User: The target is a BON domain-containing protein from the bacterium Variovorax sp. PAMC 28711, and the binder is a 64-residue minibinder. What does the binding site look like, and how does the starting design sit on it?
Target: MKKTDARLRRDVLAELASEPSVDASFIGIEVDSGVVLLSGCVGTYTEKWRAQHAIERVGGVKAVVDEVDVELAQSSIRTDADIARSAQNVIEWITYLPVGSVYVDAHDGWVTLAGQLDWPFQKQGAEQCIASLTGVIGITNEIRLAAAMSMTTVGVDVDAAPELRARREPGRLRGPRTAQVPRAACRH
Starting binder: SEERKKKIEEMKTVMKIQKEQMDEEYKELKKKFKGNPKKLEKFKKMFEETEEEIEKKLEEELNQ

Model: The site mixes greasy and polar surface. Its aromatic landmarks are the target's W93, Y96, W119 and F121. V90, I94, C129 and L133 add nonpolar surface, while S86, T95, Q124 and Q128 offer hydrogen-bonding groups. R78 and R85 make one edge positive.

The binder presents two helices. On helix 1, E3 pairs with the target's R85, while K7, E10, M11 and V14 lie against W93. I17 meets Q128 and C129, and M22 covers Y96. On helix 2, T50 and E53 meet T95, and K57 hydrogen-bonds to the backbone of E92. Every pose and every effect on binding here is computed, judged from how a structure prediction model rates the interface; nothing is measured.

User: Take K6A and E10I together. What do those residues do beforehand?

Model: K6 sits near the target's R78 and R85, positive facing positive. E10 hydrogen-bonds to S86 and lies against W93 and L133. With both mutations, predicted affinity decreases, so the starting design stays the reference. A6 has no steady partner, and I10 keeps W93 and L133 but has no bond to S86. The pose also shifts, and E3 loses its salt bridge with R85. Isoleucine cannot replace glutamate's polar contact, which may contribute, but the pair can't be separated.

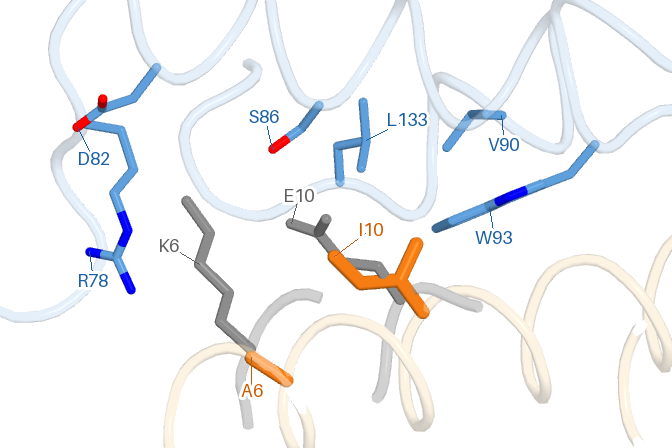
K6A and E10I near the target's R78, S86, W93 and L133, with old side chains in gray, new ones in orange and target residues in blue. These views use one predicted model apiece and draw its polar contacts as dashes; some don't hold up in repeat predictions, and the text doesn't count them.

User: What about I17R with E25D? I17 touches the target's Q128 and C129, and E25 rests on F121.

Model: Predicted affinity decreases sharply, and the starting design remains the best design so far. The model settles on no trustworthy pose, so there are no new contacts to interpret. A plausible reason is that I17R puts a charge where a nonpolar side chain had been, though E25D changes at the same time.

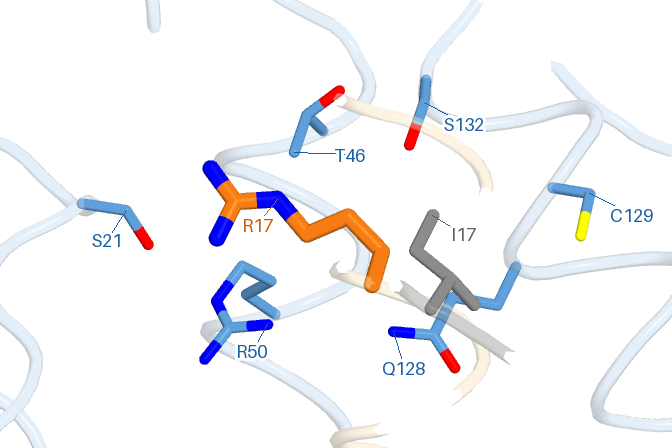
I17R beside the target's R50, Q128, C129 and S132.

User: Next, F33Y alone. Does F33 touch anything?

Model: Nothing steadily. It lies near the end of helix 1, and in the starting pose it has no lasting target contact. Predicted affinity is essentially unchanged, and the mutation is not carried forward. Y33 has no steady contact either, which fits the flat result. Small gains elsewhere, with Q18 bonding to the backbone of W93 and K57 reaching T95, make no visible difference to the prediction.

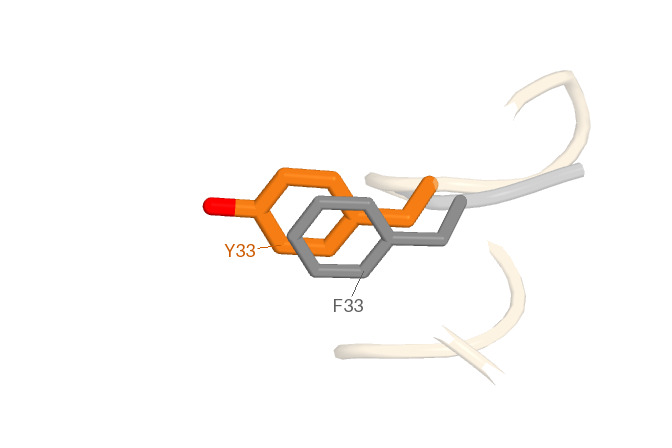
F33Y, with no target residue close enough to be drawn.

User: Then E3D plus M11S. E3 holds the salt bridge with R85, and M11 lies against W93.

Model: That variant's predicted affinity decreases by a large margin, leaving the starting design in place. Again no reliable pose emerges. Aspartate keeps the negative charge on a shorter side chain, while serine is smaller and more polar than methionine, a likely poor trade beside a tryptophan. Which mutation matters more is unknown.

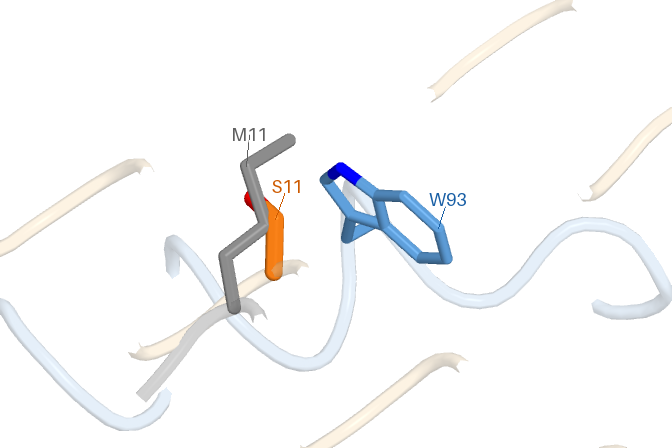
M11S facing the target's W93.

User: How does M22E fare? M22 covers the target's Y96.

Model: Badly: predicted affinity decreases sharply, and the mutation is dropped. This one stands alone, so the loss belongs to it. The model gives no dependable pose, but the chemistry suggests a reason: a charged glutamate replaces a nonpolar side chain that had been resting on an aromatic ring.

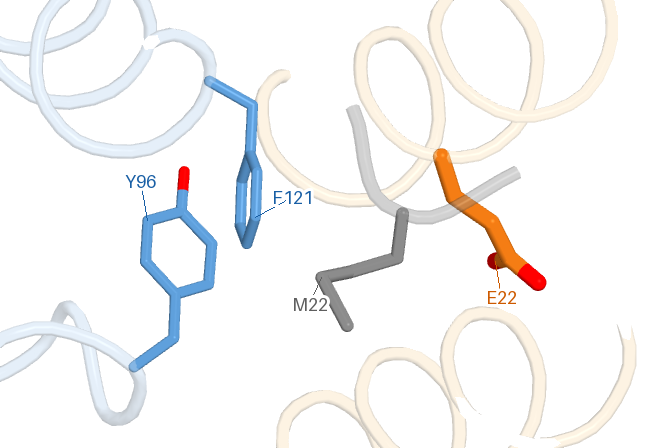
M22E near the target's Y96 and F121.

User: Now Q21F. What does Q21 do before the change?

Model: Q21 is well occupied. Its side chain hydrogen-bonds to the target's Y96 and Q128 and to the backbone of G125, and it also lies against G125. With phenylalanine there, predicted affinity increases, and this variant becomes the best design so far. F21 gives up those hydrogen bonds and lies against F121, Q124 and G125 instead. The pose shifts too, bringing M46 and F47 onto Y96. The likely gain is aromatic and nonpolar contact, enough to outweigh the lost polar bonds in the prediction.

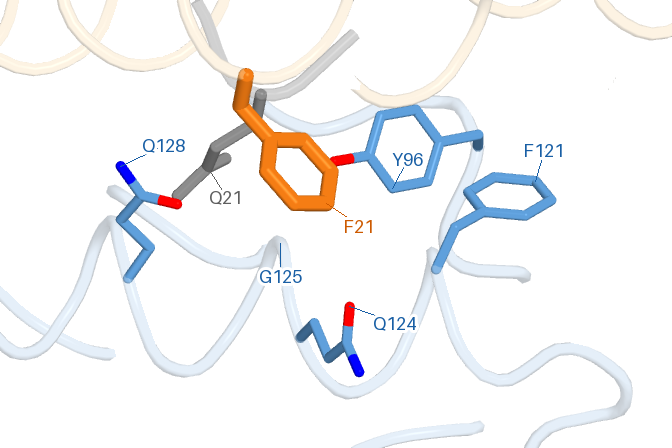
Q21F near the target's Y96, F121, Q124, G125 and Q128, with the old binder laid onto the new pose.

User: On that design, what about F33L and N36V?

Model: In the new pose F33 does have a partner, the target's W119, while N36, in the loop between the helices, has none. Together the mutations make predicted affinity decrease, so the Q21F design is kept. L33 loses W119, and V36 finds nothing. M46 and F47 also come away from Y96. Leucine lacks phenylalanine's aromatic ring, which may matter beside a tryptophan, but N36V came along with it.

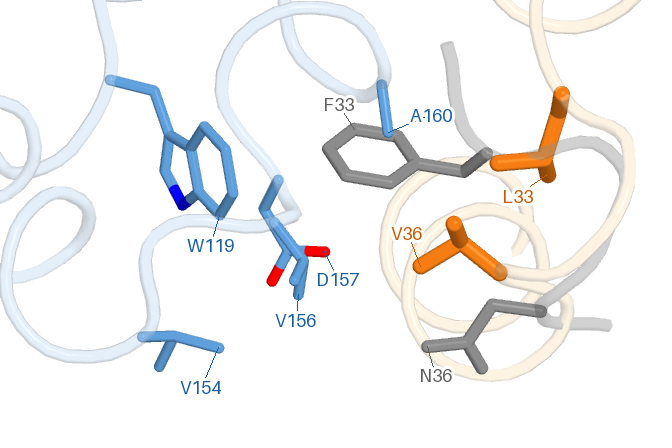
F33L and N36V near the target's W119, V154, V156 and D157.

User: And E20D with F47M? E20 only grazes the target's R50, while F47 sits against Y96 and F121.

Model: Predicted affinity decreases sharply, and the Q21F design still stands. D20 and M47 both end up without steady contacts, and F43 and T50 lose their hold on W119 and I94. Losing an aromatic side chain from an aromatic patch is the likelier problem, since E20 had little to lose, but the two mutations are not separated.

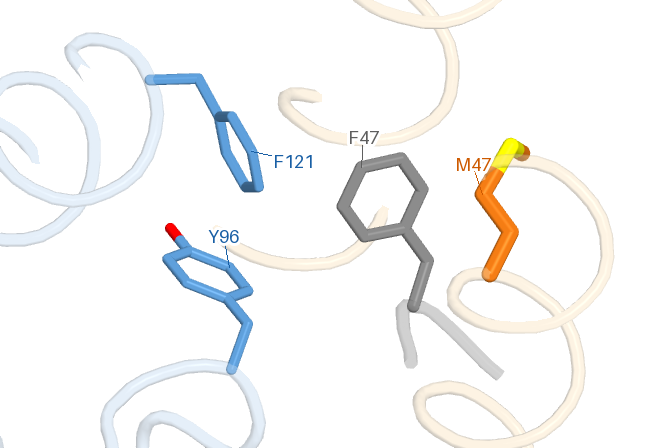
F47M near the target's Y96 and F121.

User: What happens with F33Y and T50A together?

Model: F33 rests on W119. T50 is busier: it lies against I94 and Y96, its backbone hydrogen-bonds to T95, and its side chain bonds to T95 and to the backbone of T95 and Y96. With both mutations, predicted affinity increases, and the pair is carried forward. Y33 only brushes W119 and D159. A50 loses the side-chain bonds but keeps the backbone bond to T95 and still touches T95 and Y96. The contact list doesn't clearly explain the gain. Perhaps the small, nonpolar alanine suits this spot, but credit can't be divided.

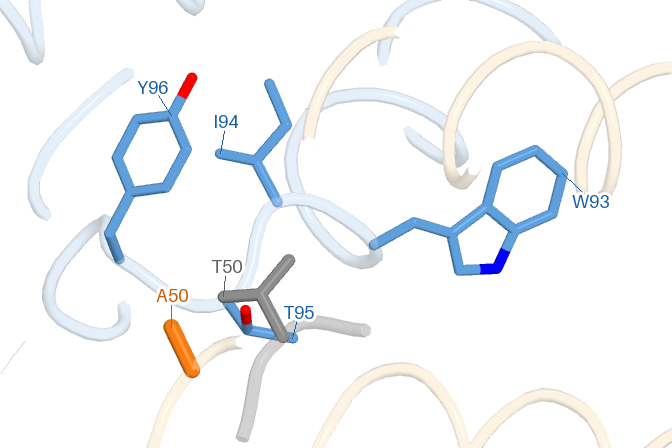
T50A near the target's W93, I94, T95 and Y96.

User: With those in place, what does E25Q do?

Model: E25 lies against F121 and forms a salt bridge with the target's R167. Swapping in glutamine leaves predicted affinity about where it was, so E25 stays. Q25 still covers F121 but, having no charge, gives up the salt bridge. That suggests the charge pairing adds little to the prediction here.

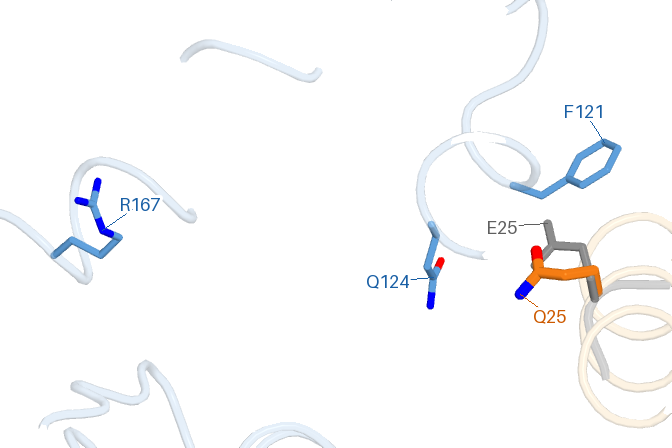
E25Q near the target's F121, Q124 and R167.

User: Consider four at once: E3D, K7R, F21Q and F43L.

Model: E3 pairs with R85, K7 lies along W93, F21 touches Y96, F121, Q124 and G125, and F43 sits on W119 and F121. Predicted affinity decreases, and none of the four is kept. D3 and L43 have no steady contacts, while R7 stays on W93. Q21 regains hydrogen bonds to Y96, Q128 and the backbone of G125. Those bonds don't rescue the variant; less aromatic contact is a reasonable suspect, but the mutations are tangled together.

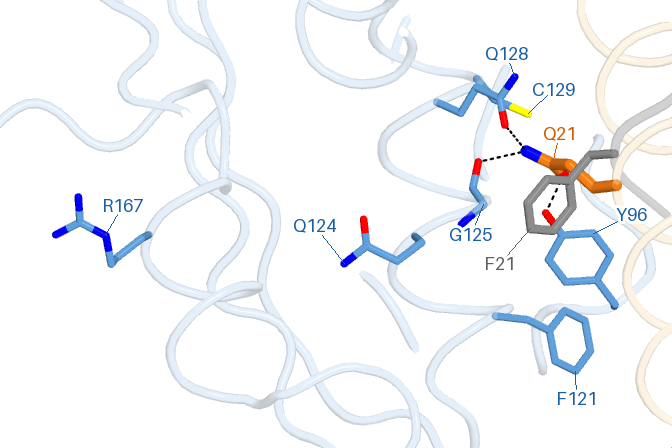
F21Q near the target's Y96, F121, Q124, G125 and Q128.

User: How about K6R with K57I? K6 sits near the like-charged R78, and K57 lies against T95.

Model: There is no real change in predicted affinity, and the best design so far is unaltered. R6 is still a positive charge near R78, so little differs there. I57 moves onto W93, a sensible place for a nonpolar side chain, while F43 loses F121 and A50 loses Y96. Those shifts may offset one another.

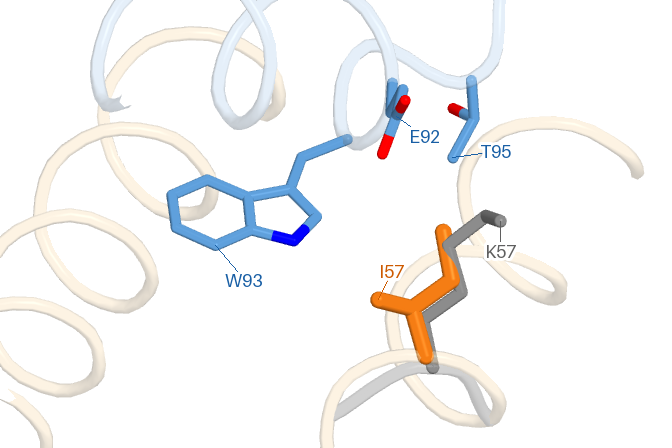
K57I near the target's E92, W93 and T95.

User: Another four: V14S, K32I, N36D and F43G. What are the originals doing?

Model: V14 is nestled against V90, W93 and C129. K32 has a salt bridge with the target's E163, N36 just reaches D157, and F43 covers W119 and F121. Predicted affinity decreases sharply, so all four are left out. S14 now only skims its old neighbors, and the other three new residues touch nothing steadily. The broad loss of nonpolar contact probably hurts, though no single mutation can be blamed.

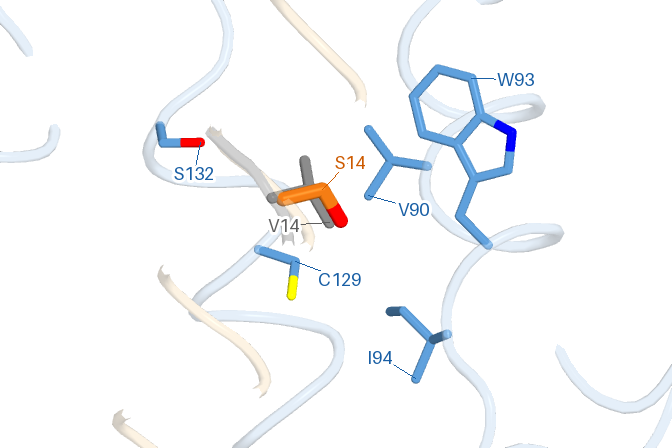
V14S near the target's V90, W93, I94 and C129.

User: And E3S, E25A, F43R and A50L together?

Model: Beforehand, E3 pairs with R85, E25 touches F121 and R167, F43 lies on W119 and F121, and A50 meets T95 and Y96, with a backbone bond to T95. This combination also makes predicted affinity decrease by a large margin, and it is discarded. S3 has no steady partner, A25 moves to V154, and R43 pairs with D159 instead of covering the aromatics. L50 touches T95 but lacks the backbone bond. Leucine's extra bulk may be awkward there, but the whole pose shifts, so that is only one possibility.

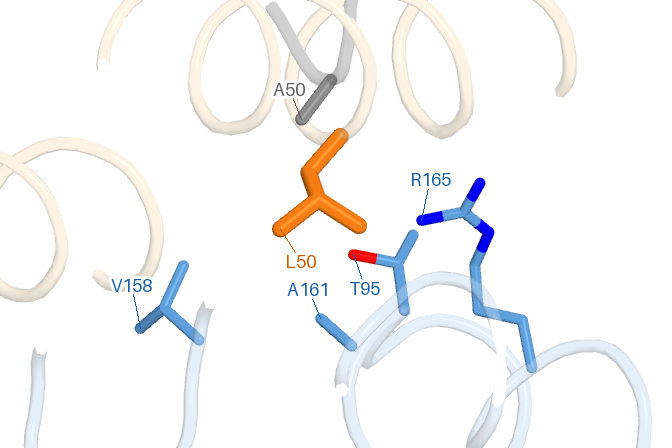
A50L near the target's T95, V158, A161 and R165, with the old binder laid onto the new pose.

User: What does M46Y change? M46 lies against F121.

Model: Plenty in the contacts, yet predicted affinity stays essentially level, and M46 is retained. Y46 hydrogen-bonds to the backbone of Y96 and touches Y96, F121, P162 and E163. Meanwhile F43 leaves F121 and A50 leaves Y96. The new contacts may simply be paid for by the lost ones.

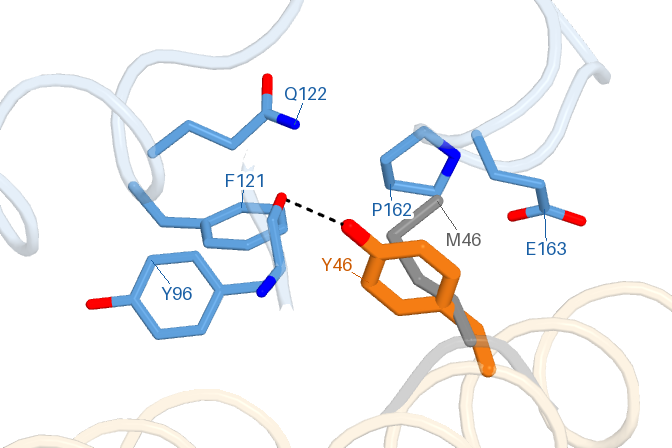
M46Y near the target's Y96, F121, Q122, P162 and E163.

User: Q18T next. Q18 looks heavily engaged.

Model: It is: its side chain hydrogen-bonds to T95 and to the backbone of W93 and T95, and it lies against I94. Even so, predicted affinity barely moves with threonine, and Q18 stays in the design. T18, a shorter side chain, makes only fleeting contact with I94, Y96 and C129, while M46 picks up Y96. Why losing so many bonds costs so little is not clear from the contacts.

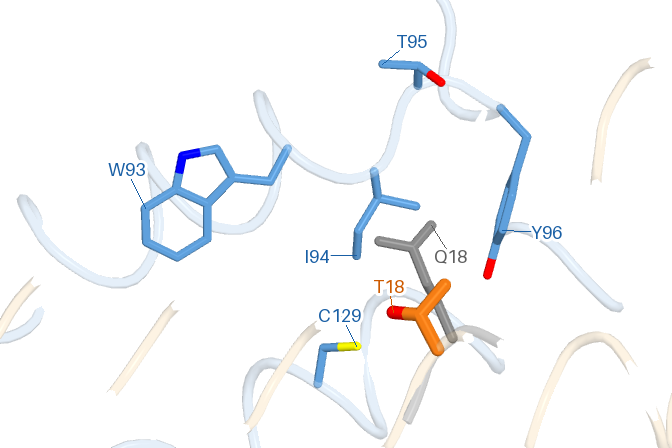
Q18T near the target's W93, I94, T95, Y96 and C129.

User: What about A50H with I54P? A50 has its backbone bond to T95 and touches T95 and Y96, and I54 also lies against T95.

Model: Predicted affinity decreases sharply, and neither mutation is carried forward. H50 bonds to the backbone of T95 through its side chain, and P54 still touches T95, so the contact list alone doesn't account for the size of the drop. Proline generally disrupts helices, and I54 is in helix 2, which makes I54P a plausible culprit. Histidine's larger size could contribute too.

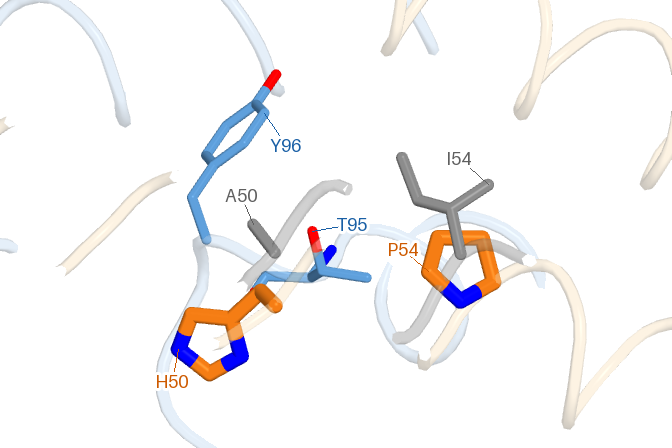
A50H and I54P near the target's T95 and Y96.

User: Then K6R, M11V, F21H and E25S, all on the best design so far.

Model: K6 sits near R78, and M11 lies on W93. F21 covers Y96, F121, Q124 and G125, while E25 touches F121 and pairs with R167. Together the four make predicted affinity increase, and this variant takes over as the best design. R6 still faces R78, V11 stays on W93, and S25 keeps F121 without the salt bridge. H21 hydrogen-bonds to the backbone of F121 and G125 while touching Q124 and G125. On helix 2, K57 bonds to the backbone of E92, and E61 bonds to W93 and lies against it. One inference is that histidine combines a ring with polar groups, suiting a site that offers both kinds of partner, but the gain belongs to the set.

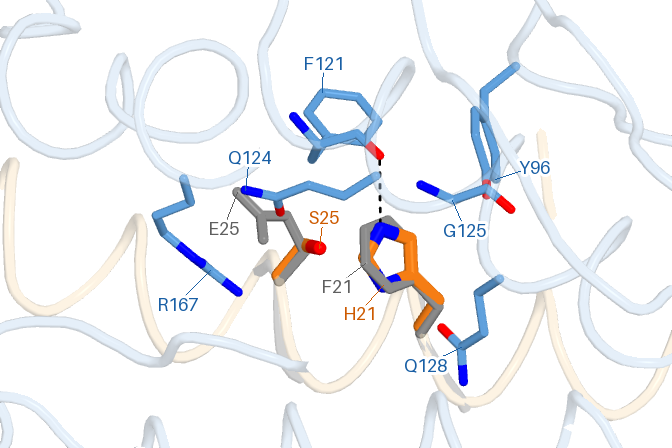
F21H and E25S near the target's Y96, F121, Q124, G125, Q128 and R167.

User: So which design finishes best, and how does it differ from the start?

Model: That last variant is the overall best, with a predicted affinity far above the starting design's. It carries K6R, M11V, Q21H, E25S, F33Y and T50A.
Final binder: SEERKRKIEEVKTVMKIQKEHMDESYKELKKKYKGNPKKLEKFKKMFEEAEEEIEKKLEEELNQ

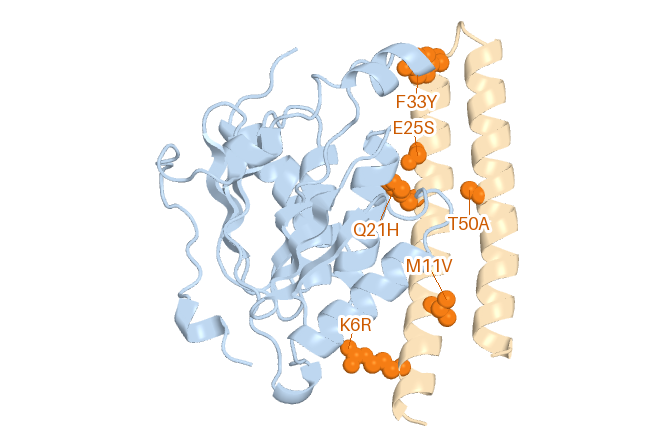
The whole final complex, with the target in pale blue, the binder in pale orange and the side chains that differ from the start as orange spheres.

User: What does this target want from a binder?

Model: The predictions favor a nonpolar core on helix 1. Positions 11 and 14 face W93, 17 meets Q128 and C129, and 22 covers Y96. M22E is the clearest warning, because it fails alone. I17R, M11S and V14S point the same way, but each came with other mutations. At 11, valine is compatible with a gain.

Position 21 favors a ring. Phenylalanine beats glutamine in a direct swap, and histidine appears in the best design, though in company.

On helix 2, the predictions favor keeping aromatics at 43 and 47, near W119 and F121; every variant that removes one does worse, always alongside other mutations. Position 50 seems to suit a small residue beside T95: alanine is part of a gain, while leucine and histidine occur only in poor combinations. Proline at 54 is best avoided, with the same caution.

At the polar edge, keeping E3 near R85 and E10 near S86 is the safer choice, since the variants that change them all do worse, though never alone. Other positions look forgiving: Q18T, M46Y and E25Q each leave the prediction about level. A long list of contacts is therefore no guarantee of importance. Whether any of these designs truly binds remains unknown until it is measured.